The surface covered by this nanobody was a short loop on the target and the helical stretches around it. The target was a DUF3343 domain-containing protein from Eubacteriales, and the sequence used may be just one domain of it. All the structures and binding effects here came from computation, and none was measured in a laboratory.

The target sequence: MDYYLAIYSSVTLATRVQRQLGYEGENVGMLHTPRSISKGGCSYALRFKKNKLPIVKKVSEQLGIKIKGIYKEIGNDCYKAYEQV

The starting nanobody, 124 residues long: QVKLEESGGGSVQTGGSLRLTCAASGRGASTLAVGWFRQAPGKEREFVSGISAFGSRTGYADSVKGRFTISRDNAKNTVDLQMNSLKPEDTAIYYCAAVRNFRRARNEAAYLYWGQGTQVTVSS

Computed backbone of the complex, before any changes:
């Protein structure tokens, strides 16, 4: 089970990407950026399986929305850590 | 406002091939999914094939699966329908159309913009 996070600077930007992905047929989750990888502010992440990373990047790029960082989710349901990719 | 223009229609013998192109223009065209529909004389317009805005998903009517291939080039804002192994029953006016949500690609009523249609005729 390989999940990734793509970090966006606001809920508005993350929601726009999530909505376009939904139109594409790709369902992704959304959450506040985990505190362990938050860098000085409120930000939001989309959470998705590894195989969706290419389409998440493509949609963000075509909408002109910057991804602030991409992280691989590591761990299990009891705790999670993140490795920047 | 999105505009769609079909090209590539014509006449061909059974077993032949044609390539249809849907050229899209206007703001937001590249964020829309595209579907091809066809209408034969005396029949209702039917879904043929569709492709999501970013090309990650495609769909085909059972009657064309394995013979038709849909593709898109977002740099050119075009969607192509490669039609191989054509049969007389493929004779119809072919329309491209654009829809926001690819999950609704088979639902004719969901489509926002329509092209004018191009005739495809397949003779015996």
């Amino acid at each position: 089970m390989d999940y990734y996070l793509a970090i966006y600077s606001s809920v508005t930007l993350a929601t726009r990407v999530q909505r376009q992905l939904g139109y594409e047929g790709e369902n992704v989750g959304m959450l506040h950026t985990p505190r362990s990888i938050s860098k000085g502010g409120c930000s939001y992440a989309l959470r998705f399986k590894k195989n969706k990373l290419p389409i998440v990047k493509k949609v963000s790029e075509q909408l002109g929305i910057k991804i602030k960082g991409i992280y691989k989710e590591i761990g299990n349901d009891c705790y999670k850590a993140y490795e920047q990719v | 406002q999105v505009k769609l223009e079909e090209s590539g229609g014509g006449s061909v013998q059974t077993g032949g091939s044609l390539r249809l192109t849907c050229a899209a223009s206007g703001r937001g065209a590249s964020t829309l999914a595209v579907g091809w529909f066809r209408q034969a004389p005396g029949k209702e317009r039917e879904f043929v094939s569709g492709i999501s805005a970013f090309g990650s998903r495609t769909g085909y009517a059972d009657s064309v699966k394995g013979r038709f291939t849909i593709s898109r080039d977002n740099a050119k804002n075009t969607v192509d329908l490669q039609m191989n192994s054509l049969k007389p029953e493929d004779t119809a006016i072919y329309y491209c159309a654009a829809v926001r949500n690819f999950r609704r690609a088979r639902n004719e009523a969901a489509y926002l913009y329509w092209g004018q249609g191009t005739q495809v005729t397949v003779s015996s």

Residues are numbered sequentially along each chain, not by an antibody scheme. At the start, the binder's CDR1 touched target Q20 and Q62, CDR2 gathered around target E24 and its neighbors, and CDR3 lay along target G22, Y23, G25 and N27. Every mutation was made in the binder, and each variant was compared with the parent sequence, meaning the best design up to that point.

With S56→L in CDR2, predicted affinity fell sharply. The serine had hydrogen-bonded to target E24 and E26 and rested against E24 and I55, whereas the leucine variant could not be placed reliably on the target. Leucine has no hydroxyl to offer a carboxylate, and in this parent sequence it apparently supplied nothing to make up for that.

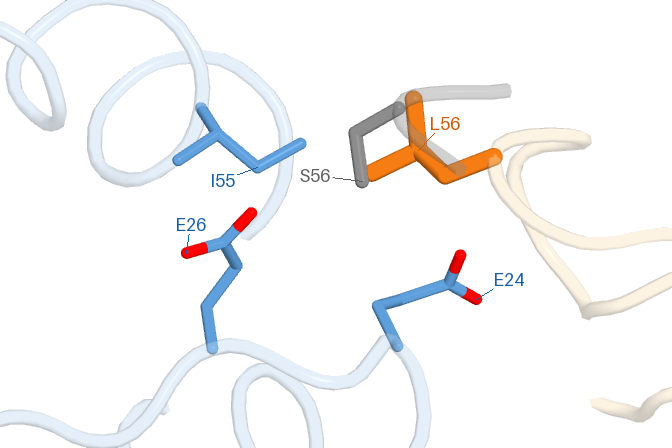
S56→L beside target E24, E26 and I55, with the old side chain in gray, the new one in orange and target residues in blue. The close-ups each come from a single predicted structure, whose polar contacts are dashed; the description keeps to bonds found in a majority of the models.

R57→H + F102→L + R103→Q came out behind in the prediction. In CDR2, H57 hydrogen-bonded to target E26 but lacked the arginine's salt bridge and its bond to the G25 backbone. In CDR3, L102 kept the main-chain pairing with target Y23, while Q103 gave up the contacts with G22, G25 and N27. Losing the arginines' reach and charge may have been the cost, though no single mutation could be blamed.

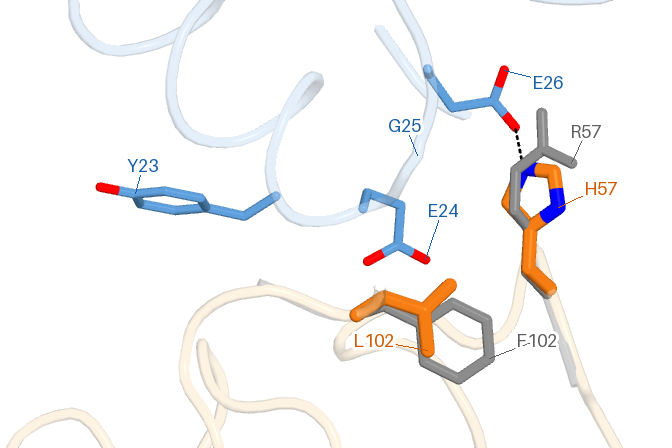
R57→H and F102→L near target Y23, E24, G25 and E26.

A53→K + F54→L + F102→L brought a large decrease in predicted affinity. Binder A53 and F54 had both bonded to target E24 through the backbone, with the F54 ring lying among Q20, I55, K58, V59 and Q62. The variant had no dependable binding geometry. A long lysine might have crowded this close-fitting stretch of CDR2, but its effect was not separable from that of the leucines.

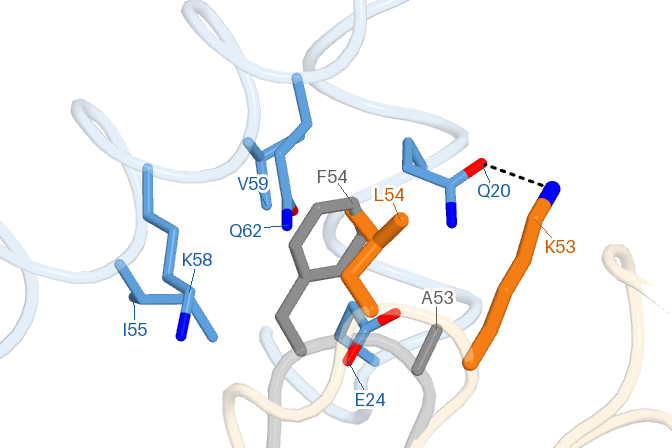
F54→L and A53→K with target Q20, E24, I55, K58, V59 and Q62.

Predicted affinity rose with T31→L in CDR1. Threonine had made only a backbone hydrogen bond to target Q20. Leucine preserved it and also nestled against Q20, Q62 and L63. A larger nonpolar side chain plausibly suited this patch, where a leucine and the carbon stems of glutamines offered surface to bury. This variant became the parent sequence.

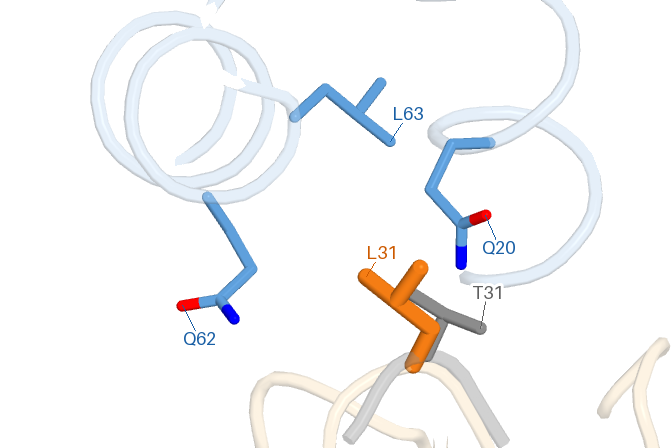
T31→L next to target Q20, Q62 and L63.

For S52→E + F54→I + R103→F, predicted affinity fell steeply. Binder S52 had hydrogen-bonded to target E24, F54 had lain against the helices, and R103 had bonded to G22 and N27. No trustworthy complex emerged for the variant. Putting a glutamate beside E24 could have caused repulsion, although the changed shape at 54 and the loss of the arginine may also have mattered.

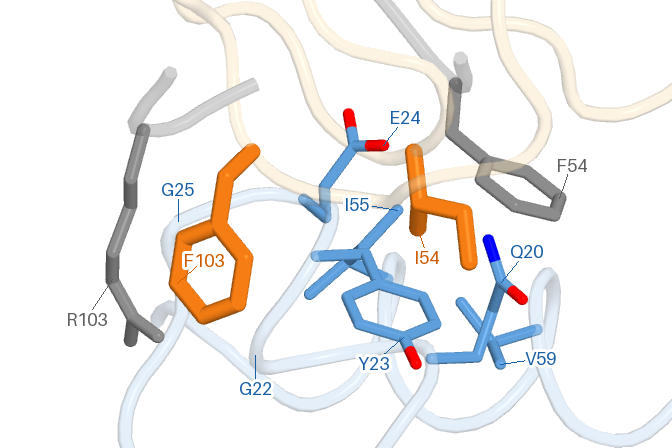
F54→I and R103→F, overlaid on the parent's pose, with target Q20, G22, Y23, E24, G25, I55 and V59.

G55→D + F102→I + R103→H came out far behind in the prediction. In the parent sequence, binder G55 and F102 used their backbones to bond to target E24 and Y23 respectively, and R103 reached G22 and N27. The variant's position on the target was uncertain. Aspartate would bring negative charge near E24 and restrict a flexible glycine site, one possible explanation among the three mutations.

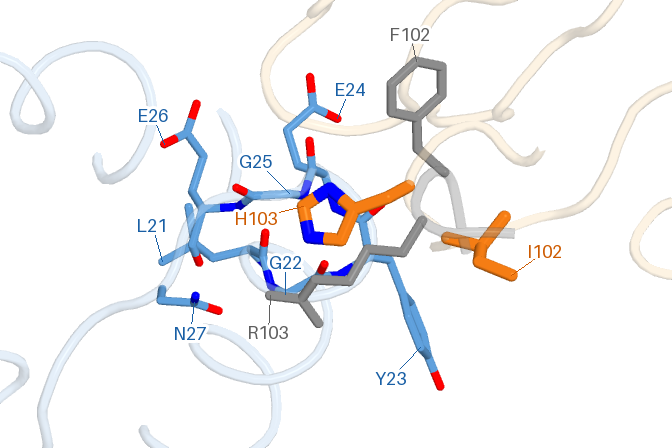
R103→H and F102→I, overlaid on the parent's pose, along target residues L21 through N27.

A105→I in CDR3 left predicted affinity essentially unchanged. Neither alanine nor isoleucine made lasting contact with the target, so the added bulk presumably had nothing to act on. Some contacts elsewhere dropped out, including the bond from binder S56 to target E26, without evident cost. The mutation was not kept.

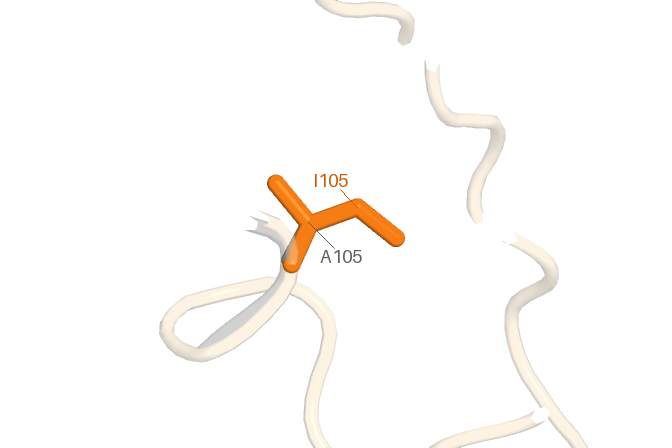
A105→I, with no target residue near enough to be drawn.

Predicted affinity decreased with L31→S. Serine retained the backbone bond to target Q20 but lost the leucine's side-chain contacts with Q20, Q62 and L63. Like the original threonine, it was probably too small and polar to make use of this patch, and L31 stayed.

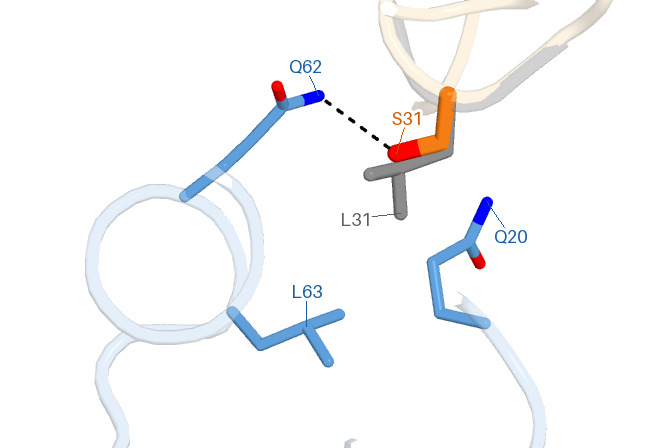
L31→S beside target Q20, Q62 and L63.

S30→G + R100→K + N101→D came out ahead in the prediction. In CDR1, glycine gave up the serine's hydrogen bond to target Q62. In CDR3, K100 and D101 leaned on target Y23 just as their predecessors had. Binder R103 gained contact with G25 but lost its bond to N27, and binder S56 lost its bond to E26. These contacts did not explain the gain, and no one mutation could be credited. All three passed into the new parent sequence.

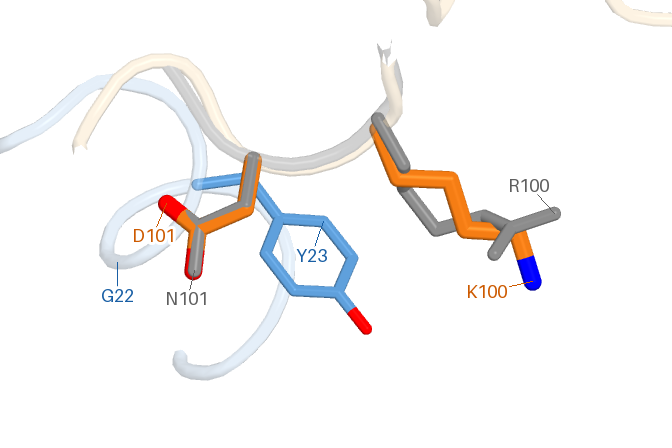
N101→D and R100→K near target G22 and Y23.

With S52→K + A53→Y + F102→L, predicted affinity decreased greatly. Binder S52 and A53 had held target E24, and F102 had paired with the Y23 backbone, but no convincing arrangement was found for the variant. Lysine might seem a natural partner for glutamate, yet together with tyrosine it may have been too much bulk so close to E24. The mutations were not tested apart.

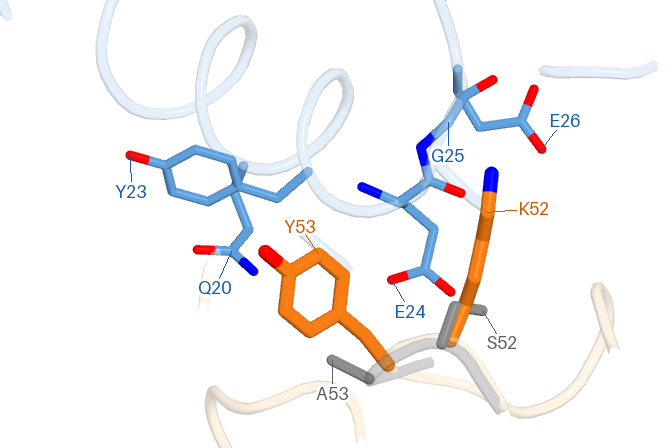
A53→Y and S52→K, overlaid on the parent's pose, with target Q20, Y23, E24, G25 and E26.

Predicted affinity held about level after L31→I. Isoleucine kept the backbone bond to target Q20, though it did not reproduce the leucine's close contacts with Q20, Q62 and L63. Those particular contacts therefore could not be the whole story. Since leucine and isoleucine fared alike, and serine and threonine less well, nonpolar bulk seemed to matter more than exact fit. The parent sequence kept leucine.

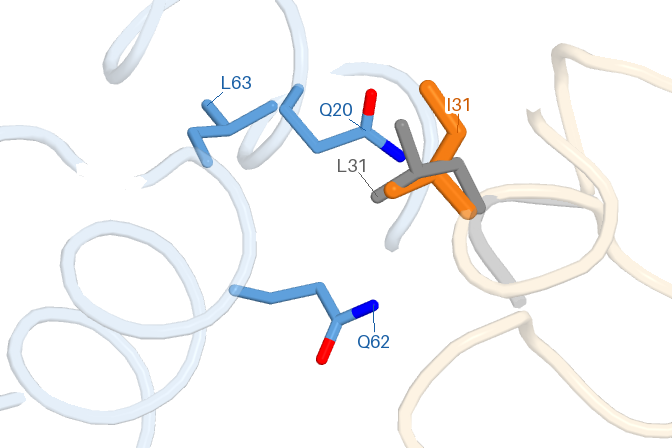
L31→I next to target Q20, Q62 and L63.

S52→F produced a steep fall in predicted affinity. Phenylalanine still touched target E24 but could not replace the serine's hydrogen bond, and binder S56 lost its own bond to E24 as well. This single mutation suggested that a large ring at 52 disturbed the polar contacts around the glutamate, leaving its charge less well satisfied.

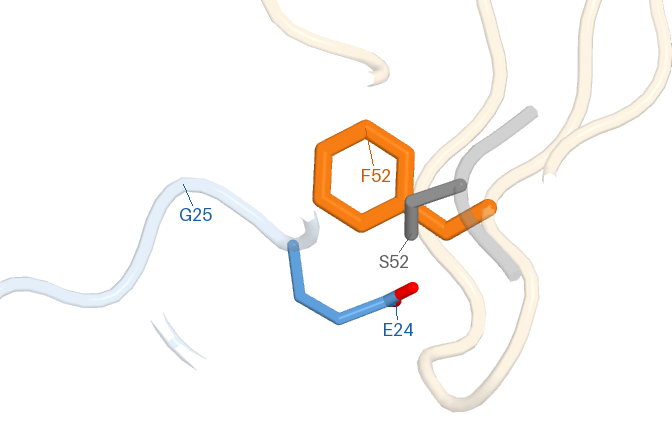
S52→F with target E24 and G25.

With F54→A, predicted affinity increased. The ring's contacts with target Q20, I55, V59 and Q62 disappeared, while alanine stayed against E24 and K58, kept the backbone bond to E24 and formed one to K58. Binder A53 also gained a backbone bond to target Q62, and binder R57 bonded to the E24 backbone. Removing the ring may have let CDR2 settle closer, trading side-chain packing for main-chain hydrogen bonds. A54 was carried into the parent sequence.

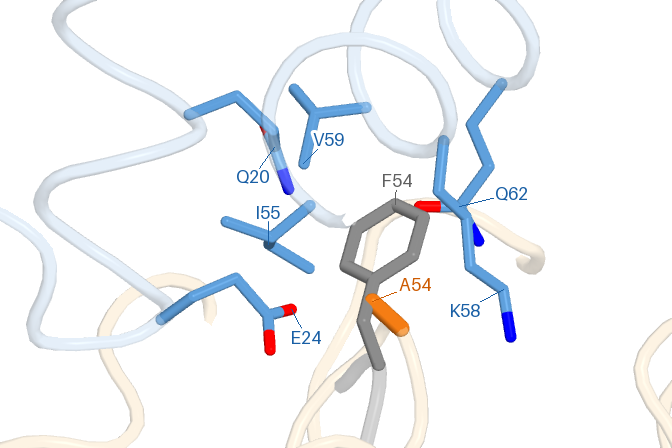
F54→A among target Q20, E24, I55, K58, V59 and Q62.

S56→Y + R57→Y + K100→I came out roughly even in the prediction. Y56 exchanged the serine's bond to target E24 for packing against target P54, I55 and K58. Y57 lost the salt bridge and the bonds to the target backbone, but hydrogen-bonded to E26 and lay against E24, E26 and I55. I100 still touched target Y23. New aromatic packing may have offset the lost polar contacts, so serine at 56 and arginine at 57 were not indispensable in this combination. The parent sequence was retained.

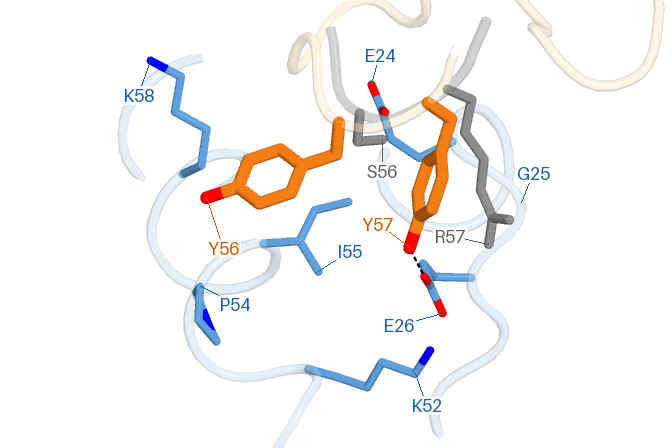
R57→Y and S56→Y with target E24, G25, E26, K52, P54, I55 and K58.

Predicted affinity fell a long way with S52→T + R57→Y + R103→K. T52 still hydrogen-bonded to target E24, but binder S56 no longer did. Y57 bonded to E26 without the arginine's salt bridge, and K103 kept the bond to the G22 backbone while losing the packing on G22 and G25. Even threonine's extra methyl may have crowded the E24 site, though the two arginine replacements could equally have contributed.

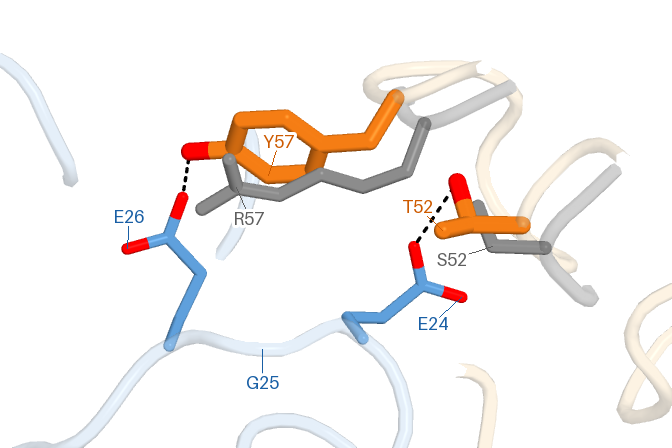
R57→Y and S52→T beside target E24, G25 and E26.

D101→W in CDR3 came out behind in the prediction. Tryptophan kept the contact with target Y23 and extended onto G22, but binder R103 lost its bond to the G22 backbone and its contacts with G22 and G25. The large ring seemed to displace its neighbor, costing more than it added.

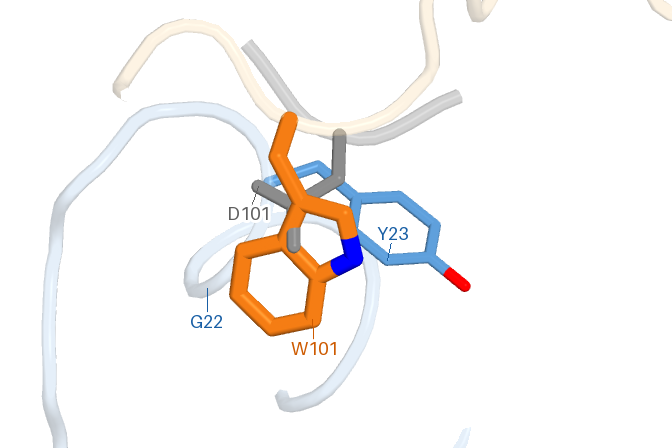
D101→W near target G22 and Y23.

The best design overall was the one reached with F54→A, carrying S30→G + T31→L + F54→A + R100→K + N101→D. It came out far ahead of the starting nanobody in the prediction, and its interface was modelled with confidence.

Its sequence: QVKLEESGGGSVQTGGSLRLTCAASGRGAGLLAVGWFRQAPGKEREFVSGISAAGSRTGYADSVKGRFTISRDNAKNTVDLQMNSLKPEDTAIYYCAAVKDFRRARNEAAYLYWGQGTQVTVSS

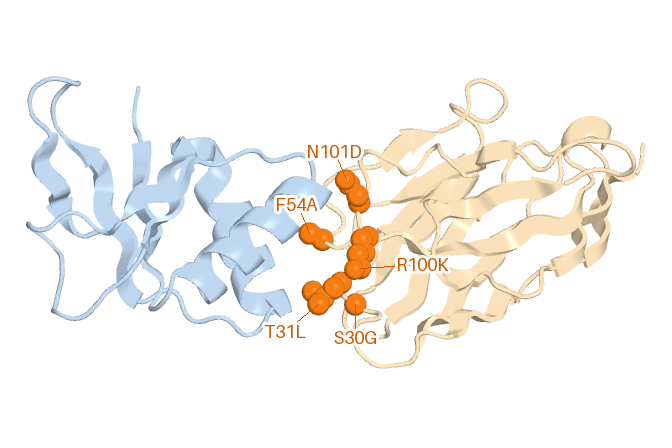
The whole final complex, with the target in pale blue, the binder in pale orange and the side chains that differ from the start as orange spheres.

What the predictions favored against this target was, above all, a close polar fit around E24. In the binder's CDR2, that meant serine at 52 and alanine at 53 and 54, with their backbones free to bond to E24 and the adjacent helix. S56 and R57 completed the contacts with E24 and E26, although tyrosines there were tolerated together, alongside I100. In CDR1, position 31 did best with leucine or isoleucine facing target Q20, Q62 and L63. In CDR3, the favored arrangement had K100 and D101 against target Y23, the backbone of 102 paired with it, and R103 lying over G22 and G25.

The predictions argued against phenylalanine at binder position 52, leucine alone at 56, small polar residues at 31 and tryptophan at 101, and extra bulk at 105 bought nothing. Every variant that replaced S52, A53, G55 or R103 also came out behind, though mostly in combinations that left the cause open. On this surface, the predictions favored side chains that left room for the hydrogen bonds along the target's loop.